# Mutations in a minibinder against a DUF7489 domain-containing protein

The target was a DUF7489 domain-containing protein from Actinomycetes.

Target sequence: MFRSRRVNEDEEWEGVVDGKSRNMPDGSNLYHYLKVAFTDGKSRKIRVDGSLWNAVSEGDGIVKRAGSAPSKK

Starting binder sequence: SEKEEMKRFVRELKEFFLNLLRKNGVSEKLIKEAKKGFKRIQKFYVKNADIPYDDAYESFENYYKRVLKKAQ

All structures and changes in binding described here were predicted by computation, and none was measured.

## Design 1: F9→Y and S59→K

In the binder, F9 of helix 1 rested against target F2, and S59 of helix 3 hydrogen-bonded to target Y31. The double mutant ranked lower than the starting sequence, which remained the parent. It could not be placed reliably on the target, and neither mutation could be singled out.

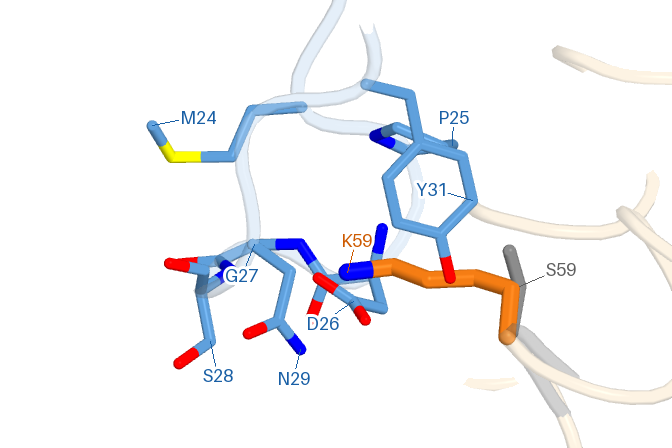
S59→K, overlaid on the parent's pose near target D26 and Y31, with the old side chain gray, the new one orange and target residues blue. The close-ups each come from a single predicted structure, whose polar contacts are dashed; the text follows the consensus of the predictions, so the two can differ.

## Design 2: D54→E

The binder's loop residue D54 lay against target R6. This design ranked higher and became the parent sequence. E54 formed a salt bridge with R6 and a hydrogen bond to target S4, while binder E58 also paired with R6. The extra methylene probably brought the carboxylate within reach of these partners.

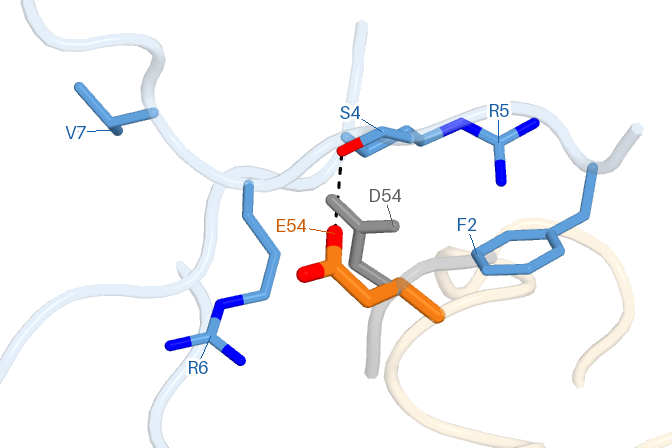
D54→E beside target S4 and R6.

## Design 3: D55→N

D55, in the same loop, contacted target Y31, hydrogen-bonded to Y33 and formed a salt bridge with R47. The amide ranked far lower and was discarded. No dependable binding mode emerged. Because asparagine is about the size of aspartate, the lost charge was the likely cause.

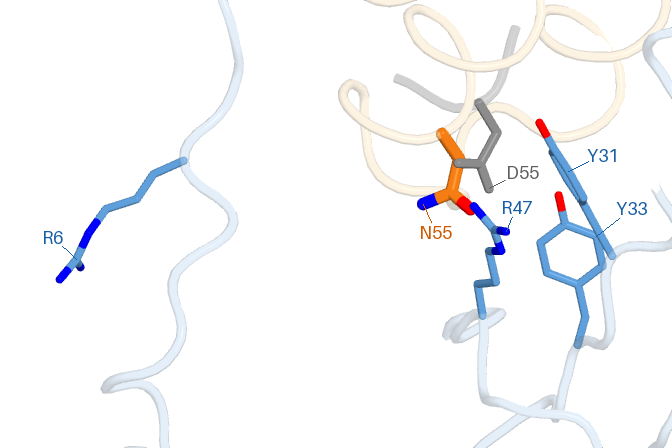
D55→N among target Y31, Y33 and R47.

## Design 4: I51→R and E54→R

In the binder's loop, I51 leaned on target Y33, while E54 engaged target S4 and R6. The two arginines ranked far below the parent sequence, and their placement was uncertain. Added positive charge may have been repelled by this arginine-rich surface, although the mutations were not separated.

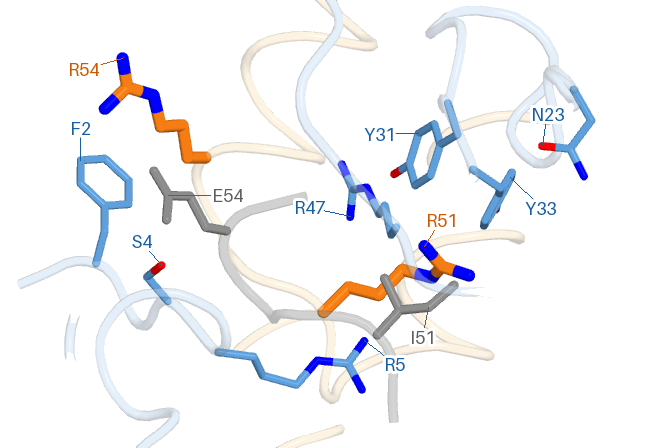
I51→R and E54→R near target S4, Y33 and R47.

## Design 5: P52→S

The loop proline P52 sat against target R5. With serine there, the design ranked lower and was dropped. The complex was too uncertain to assign contacts, so the cause remained open.

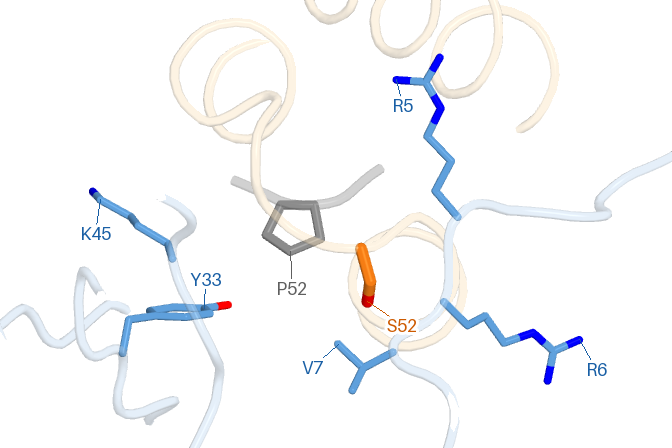
P52→S near target R5 and K45.

## Design 6: E54→D and E58→Y

Binder E54 paired with target R6, and E58 of helix 3 bridged target R6 and R47 while hydrogen-bonding to Y31. The combination ranked lower, with no trustworthy orientation on the target. Shortening one acid and removing the other may have disrupted the arginine pairings.

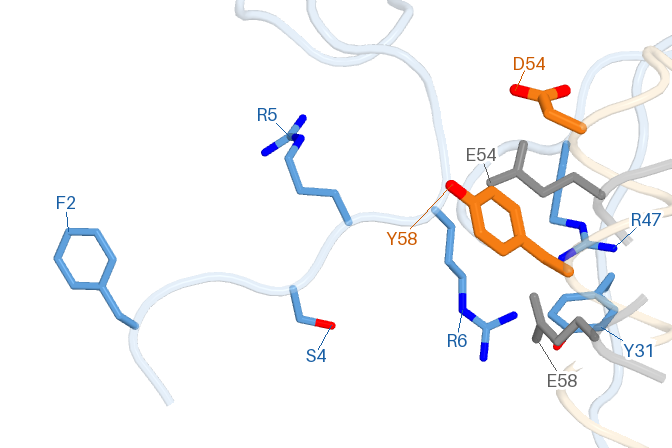
E54→D and E58→Y near target R6, Y31 and R47.

## Design 7: F9→L and D55→N

Binder F9 contacted target F2, and D55 engaged target Y31, Y33 and R47. This pair ranked far lower and yielded no reliable complex. D55→N had done the same alone, so little could be learned about the leucine.

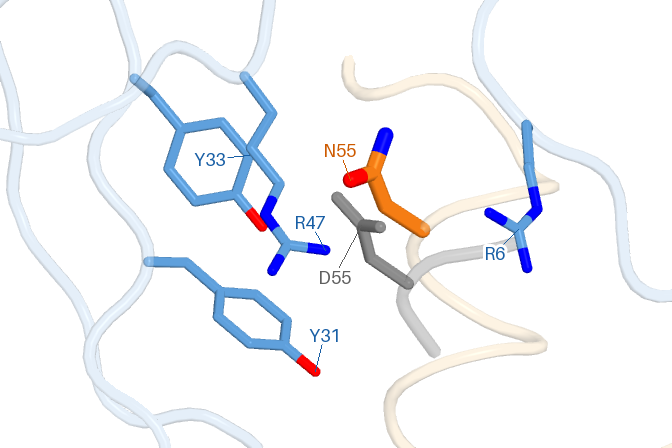
D55→N with target R6, Y31, Y33 and R47.

## Design 8: E2→L

E2, at the start of the binder's first helix, formed a salt bridge with target R5. The ranking was essentially unchanged, and the parent sequence was kept. Leucine only grazed R5, suggesting that this ion pair contributed little.

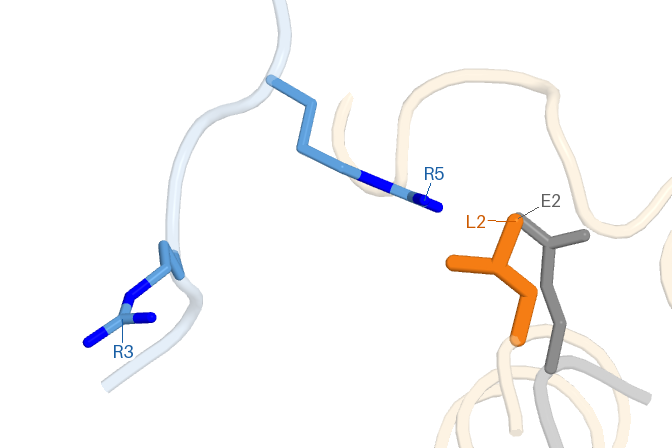
E2→L beside target R3 and R5.

## Design 9: P52→S and Y53→N

In the binder's loop, P52 touched target R5, while Y53 lay against target F2 and R3 and hydrogen-bonded to the latter. Together the mutations ranked higher, and both were carried forward.

Neither new residue held a lasting contact. Elsewhere, binder D50 exchanged its salt bridge with target K45 for a hydrogen bond to that residue's backbone, and binder D55 and S59 settled against target R47 and D26, respectively. Binder F9 lost target F2, and E54 lost its bond to target S4. The loop may have rearranged favorably. Since P52→S alone had ranked lower, the gain apparently required Y53→N, which was never tested by itself.

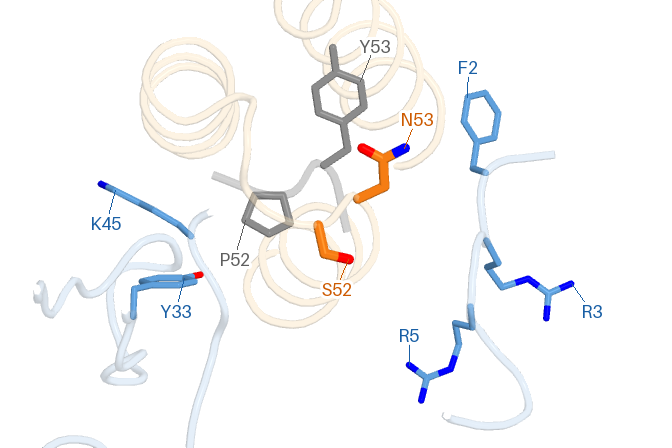
P52→S and Y53→N near target F2, R3 and R5.

## Design 10: L13→R and F16→E

On helix 1, binder L13 brushed target F2 and F16 rested against it. The charged pair ranked higher and entered the parent sequence. Neither new side chain engaged the target consistently, so the contacts did not explain the gain.

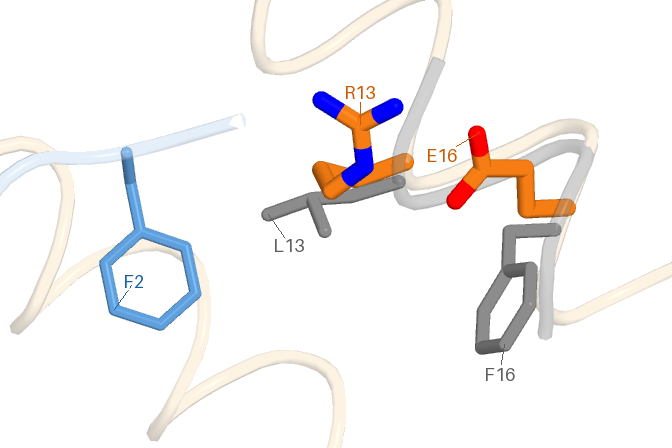
L13→R and F16→E near target F2.

## Design 11: E58→L

Binder E58 formed salt bridges with target R6 and R47. Leucine ranked far lower, leaving the binding mode unresolved. As with the earlier tyrosine, an uncharged side chain probably could not replace an acid between these arginines.

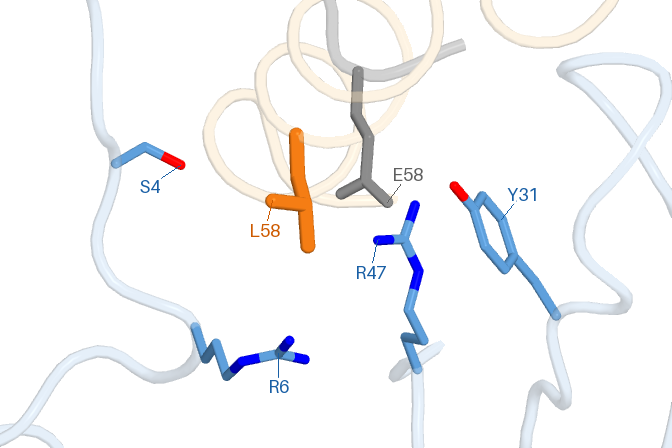
E58→L near target R6, Y31 and R47.

## Design 12: E54→V

In the parent sequence, loop residue E54 still paired with target R6. Valine ranked far lower and was rejected. It touched target S4 instead, while binder D55 lost its hydrogen bond to target Y33 and binder N62 gained one to target Y31. Losing the carboxylate probably unsettled the neighboring polar contacts.

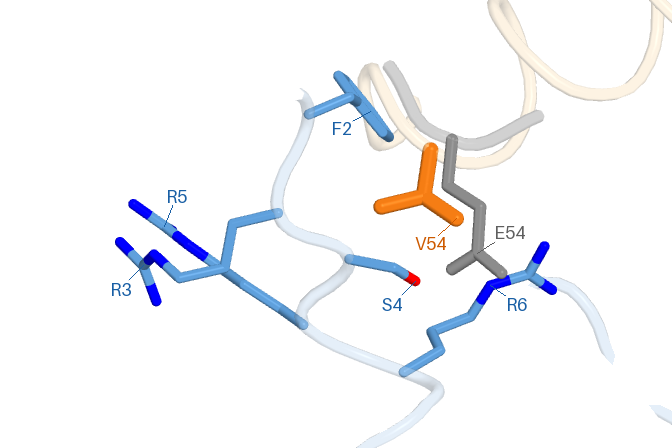
E54→V beside target S4 and R6.

## Design 13: E54→D

This mutation shortened the binder acid that paired with target R6. The design ranked lower. Aspartate touched R6 without forming the salt bridge, which suggested that reach mattered as well as charge.

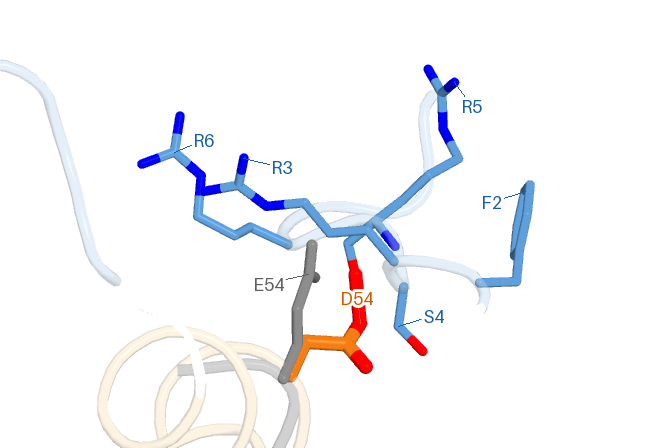
E54→D beside target R5 and R6.

## Design 14: E54→Y

Here an aromatic ring replaced binder E54, the partner of target R6. Tyrosine ranked below the parent sequence, so glutamate stayed. The new residue made only glancing contact with target S4, and bulk was apparently no substitute for an ion pair.

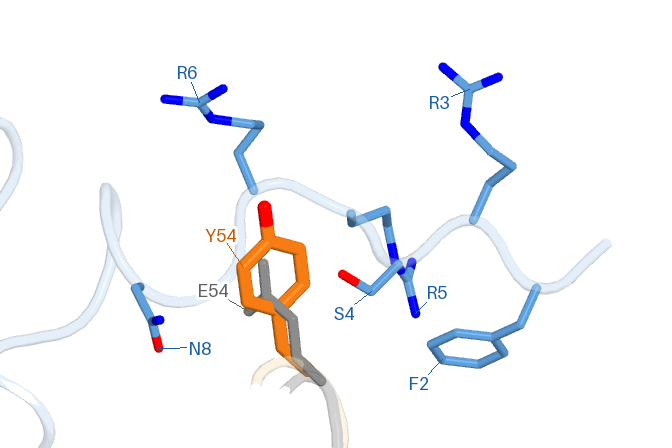
E54→Y near target S4, R6 and N8.

## Design 15: R13→L

R13, on the binder's first helix, had no persistent target contact. Restoring leucine ranked far lower. L13 also stayed clear of the target, but binder D55 lost its bonds to target Y33 and R47, and the hydrogen bond to target Y31 passed from binder S59 to N62. Arginine seemed to help indirectly, perhaps by pairing with E16 one helical turn away.

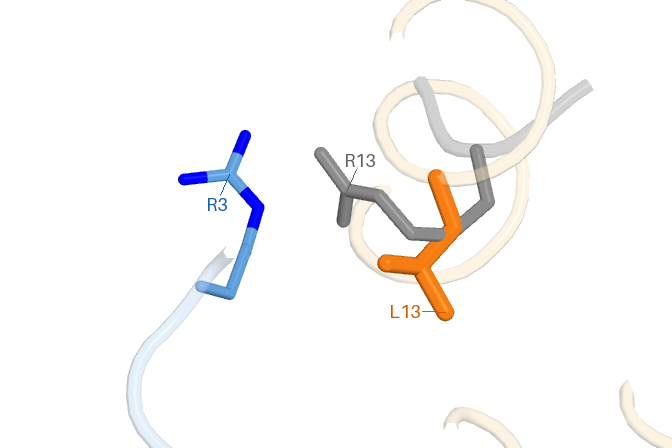
R13→L near target R3.

## Design 16: V10→I and R13→L

Neither V10 nor R13 of helix 1 engaged the target steadily. The double mutant ranked lower and was set aside. The new residues also lacked stable contacts. Isoleucine may have partly offset the loss of arginine, but the interface offered no explanation.

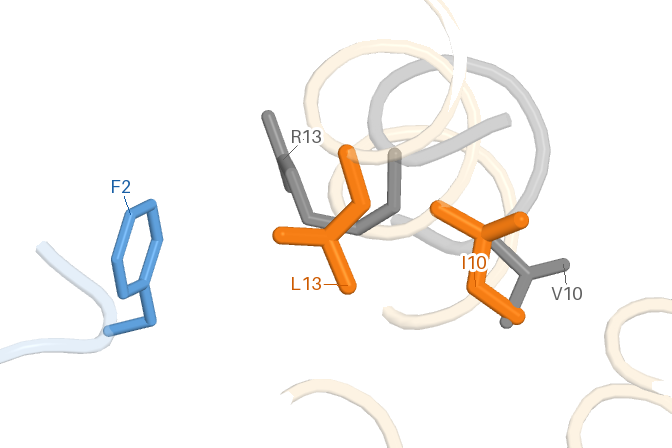
V10→I and R13→L near target F2.

## Design 17: A56→P

A56, at the start of the binder's third helix, had no regular partner on the target. Proline ranked higher and was adopted.

P56 itself only skimmed target R5, but the binder shifted. Its F9, F44 and S52 gained contacts with target S4, Y33 and R44, respectively. Binder I41 left target D26, and D55 gave up its bonds to target Y33 and R47, which now engaged binder E54. Proline is well tolerated in the first turn of a helix and may have stiffened the junction with the loop in a favorable shape.

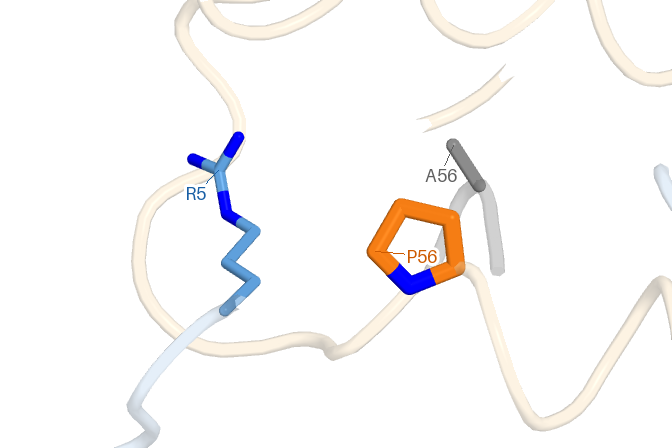
A56→P near target R5.

## Design 18: F44→Y and R66→E

F44 of helix 2 lay against target N23, P25 and Y33, while R66 of helix 3 hydrogen-bonded to the backbone of target D26 and touched S28. The design ranked far lower and was not retained.

Y44 kept N23 and P25 but lost Y33, and E66 scarcely reached S28. Binder D50 lost its salt bridge with target K35 and its backbone pairing with target K45, which passed to binder I51. Glutamate cannot donate arginine's hydrogen bond and may have been repelled by D26, but the added hydroxyl could also have been responsible.

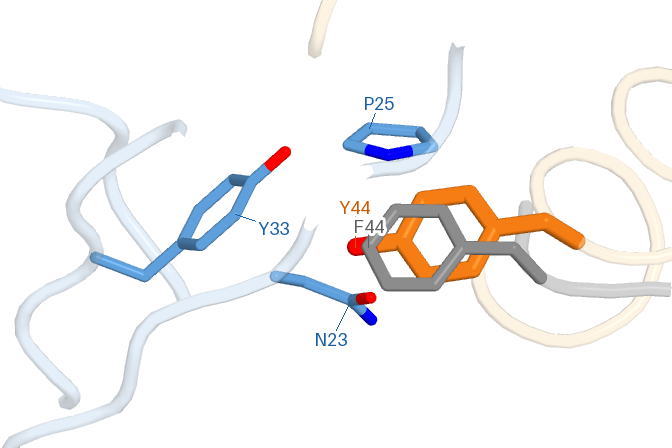
F44→Y beside target N23, P25 and Y33.

## The final sequence and the target's preferences

Design 17 was the best overall, carrying L13→R, F16→E, P52→S, Y53→N, D54→E and A56→P. It ranked far higher than the starting sequence, and its interface was predicted with confidence.

Final binder sequence: SEKEEMKRFVRERKEEFLNLLRKNGVSEKLIKEAKKGFKRIQKFYVKNADISNEDPYESFENYYKRVLKKAQ

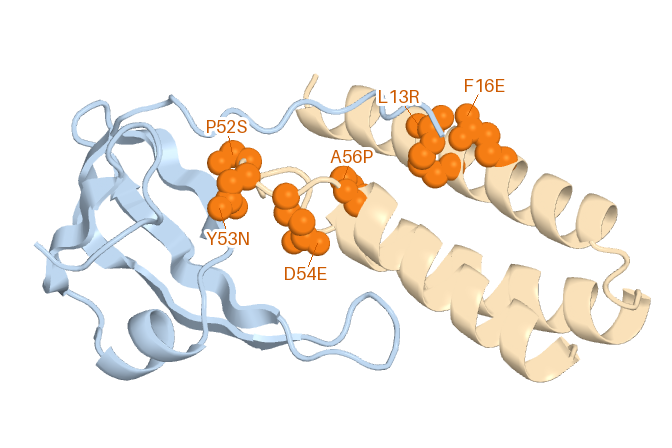
The final complex, with the target pale blue, the binder pale orange and side chains that differ from the start as orange spheres.

The predictions favored an acidic binder loop and adjoining helix against this basic target. In the final model, binder E54 and E58 paired with target R47, D55 with target R3, and D50 with target K35. Position 54 preferred glutamate to every alternative tried, and positions 55 and 58 appeared to need their charge, although these comparisons preceded the shift in pose.

Binder D50 and S52 made backbone hydrogen bonds with target K45, and N53 bonded to the backbone of target R47. Hydrophobic contact came from binder F44, Y45 and I51 around target P25 and Y33, while the hydrogen-bond donors N62 and R66 held target D26. Proline at 56 and arginine at 13, alongside E16, were favored despite little or no direct contact.

The predictions argued against neutralizing the acids at 54, 55 or 58, shortening E54, or returning leucine to position 13. They also disfavored arginines at both 51 and 54, and F44→Y combined with R66→E.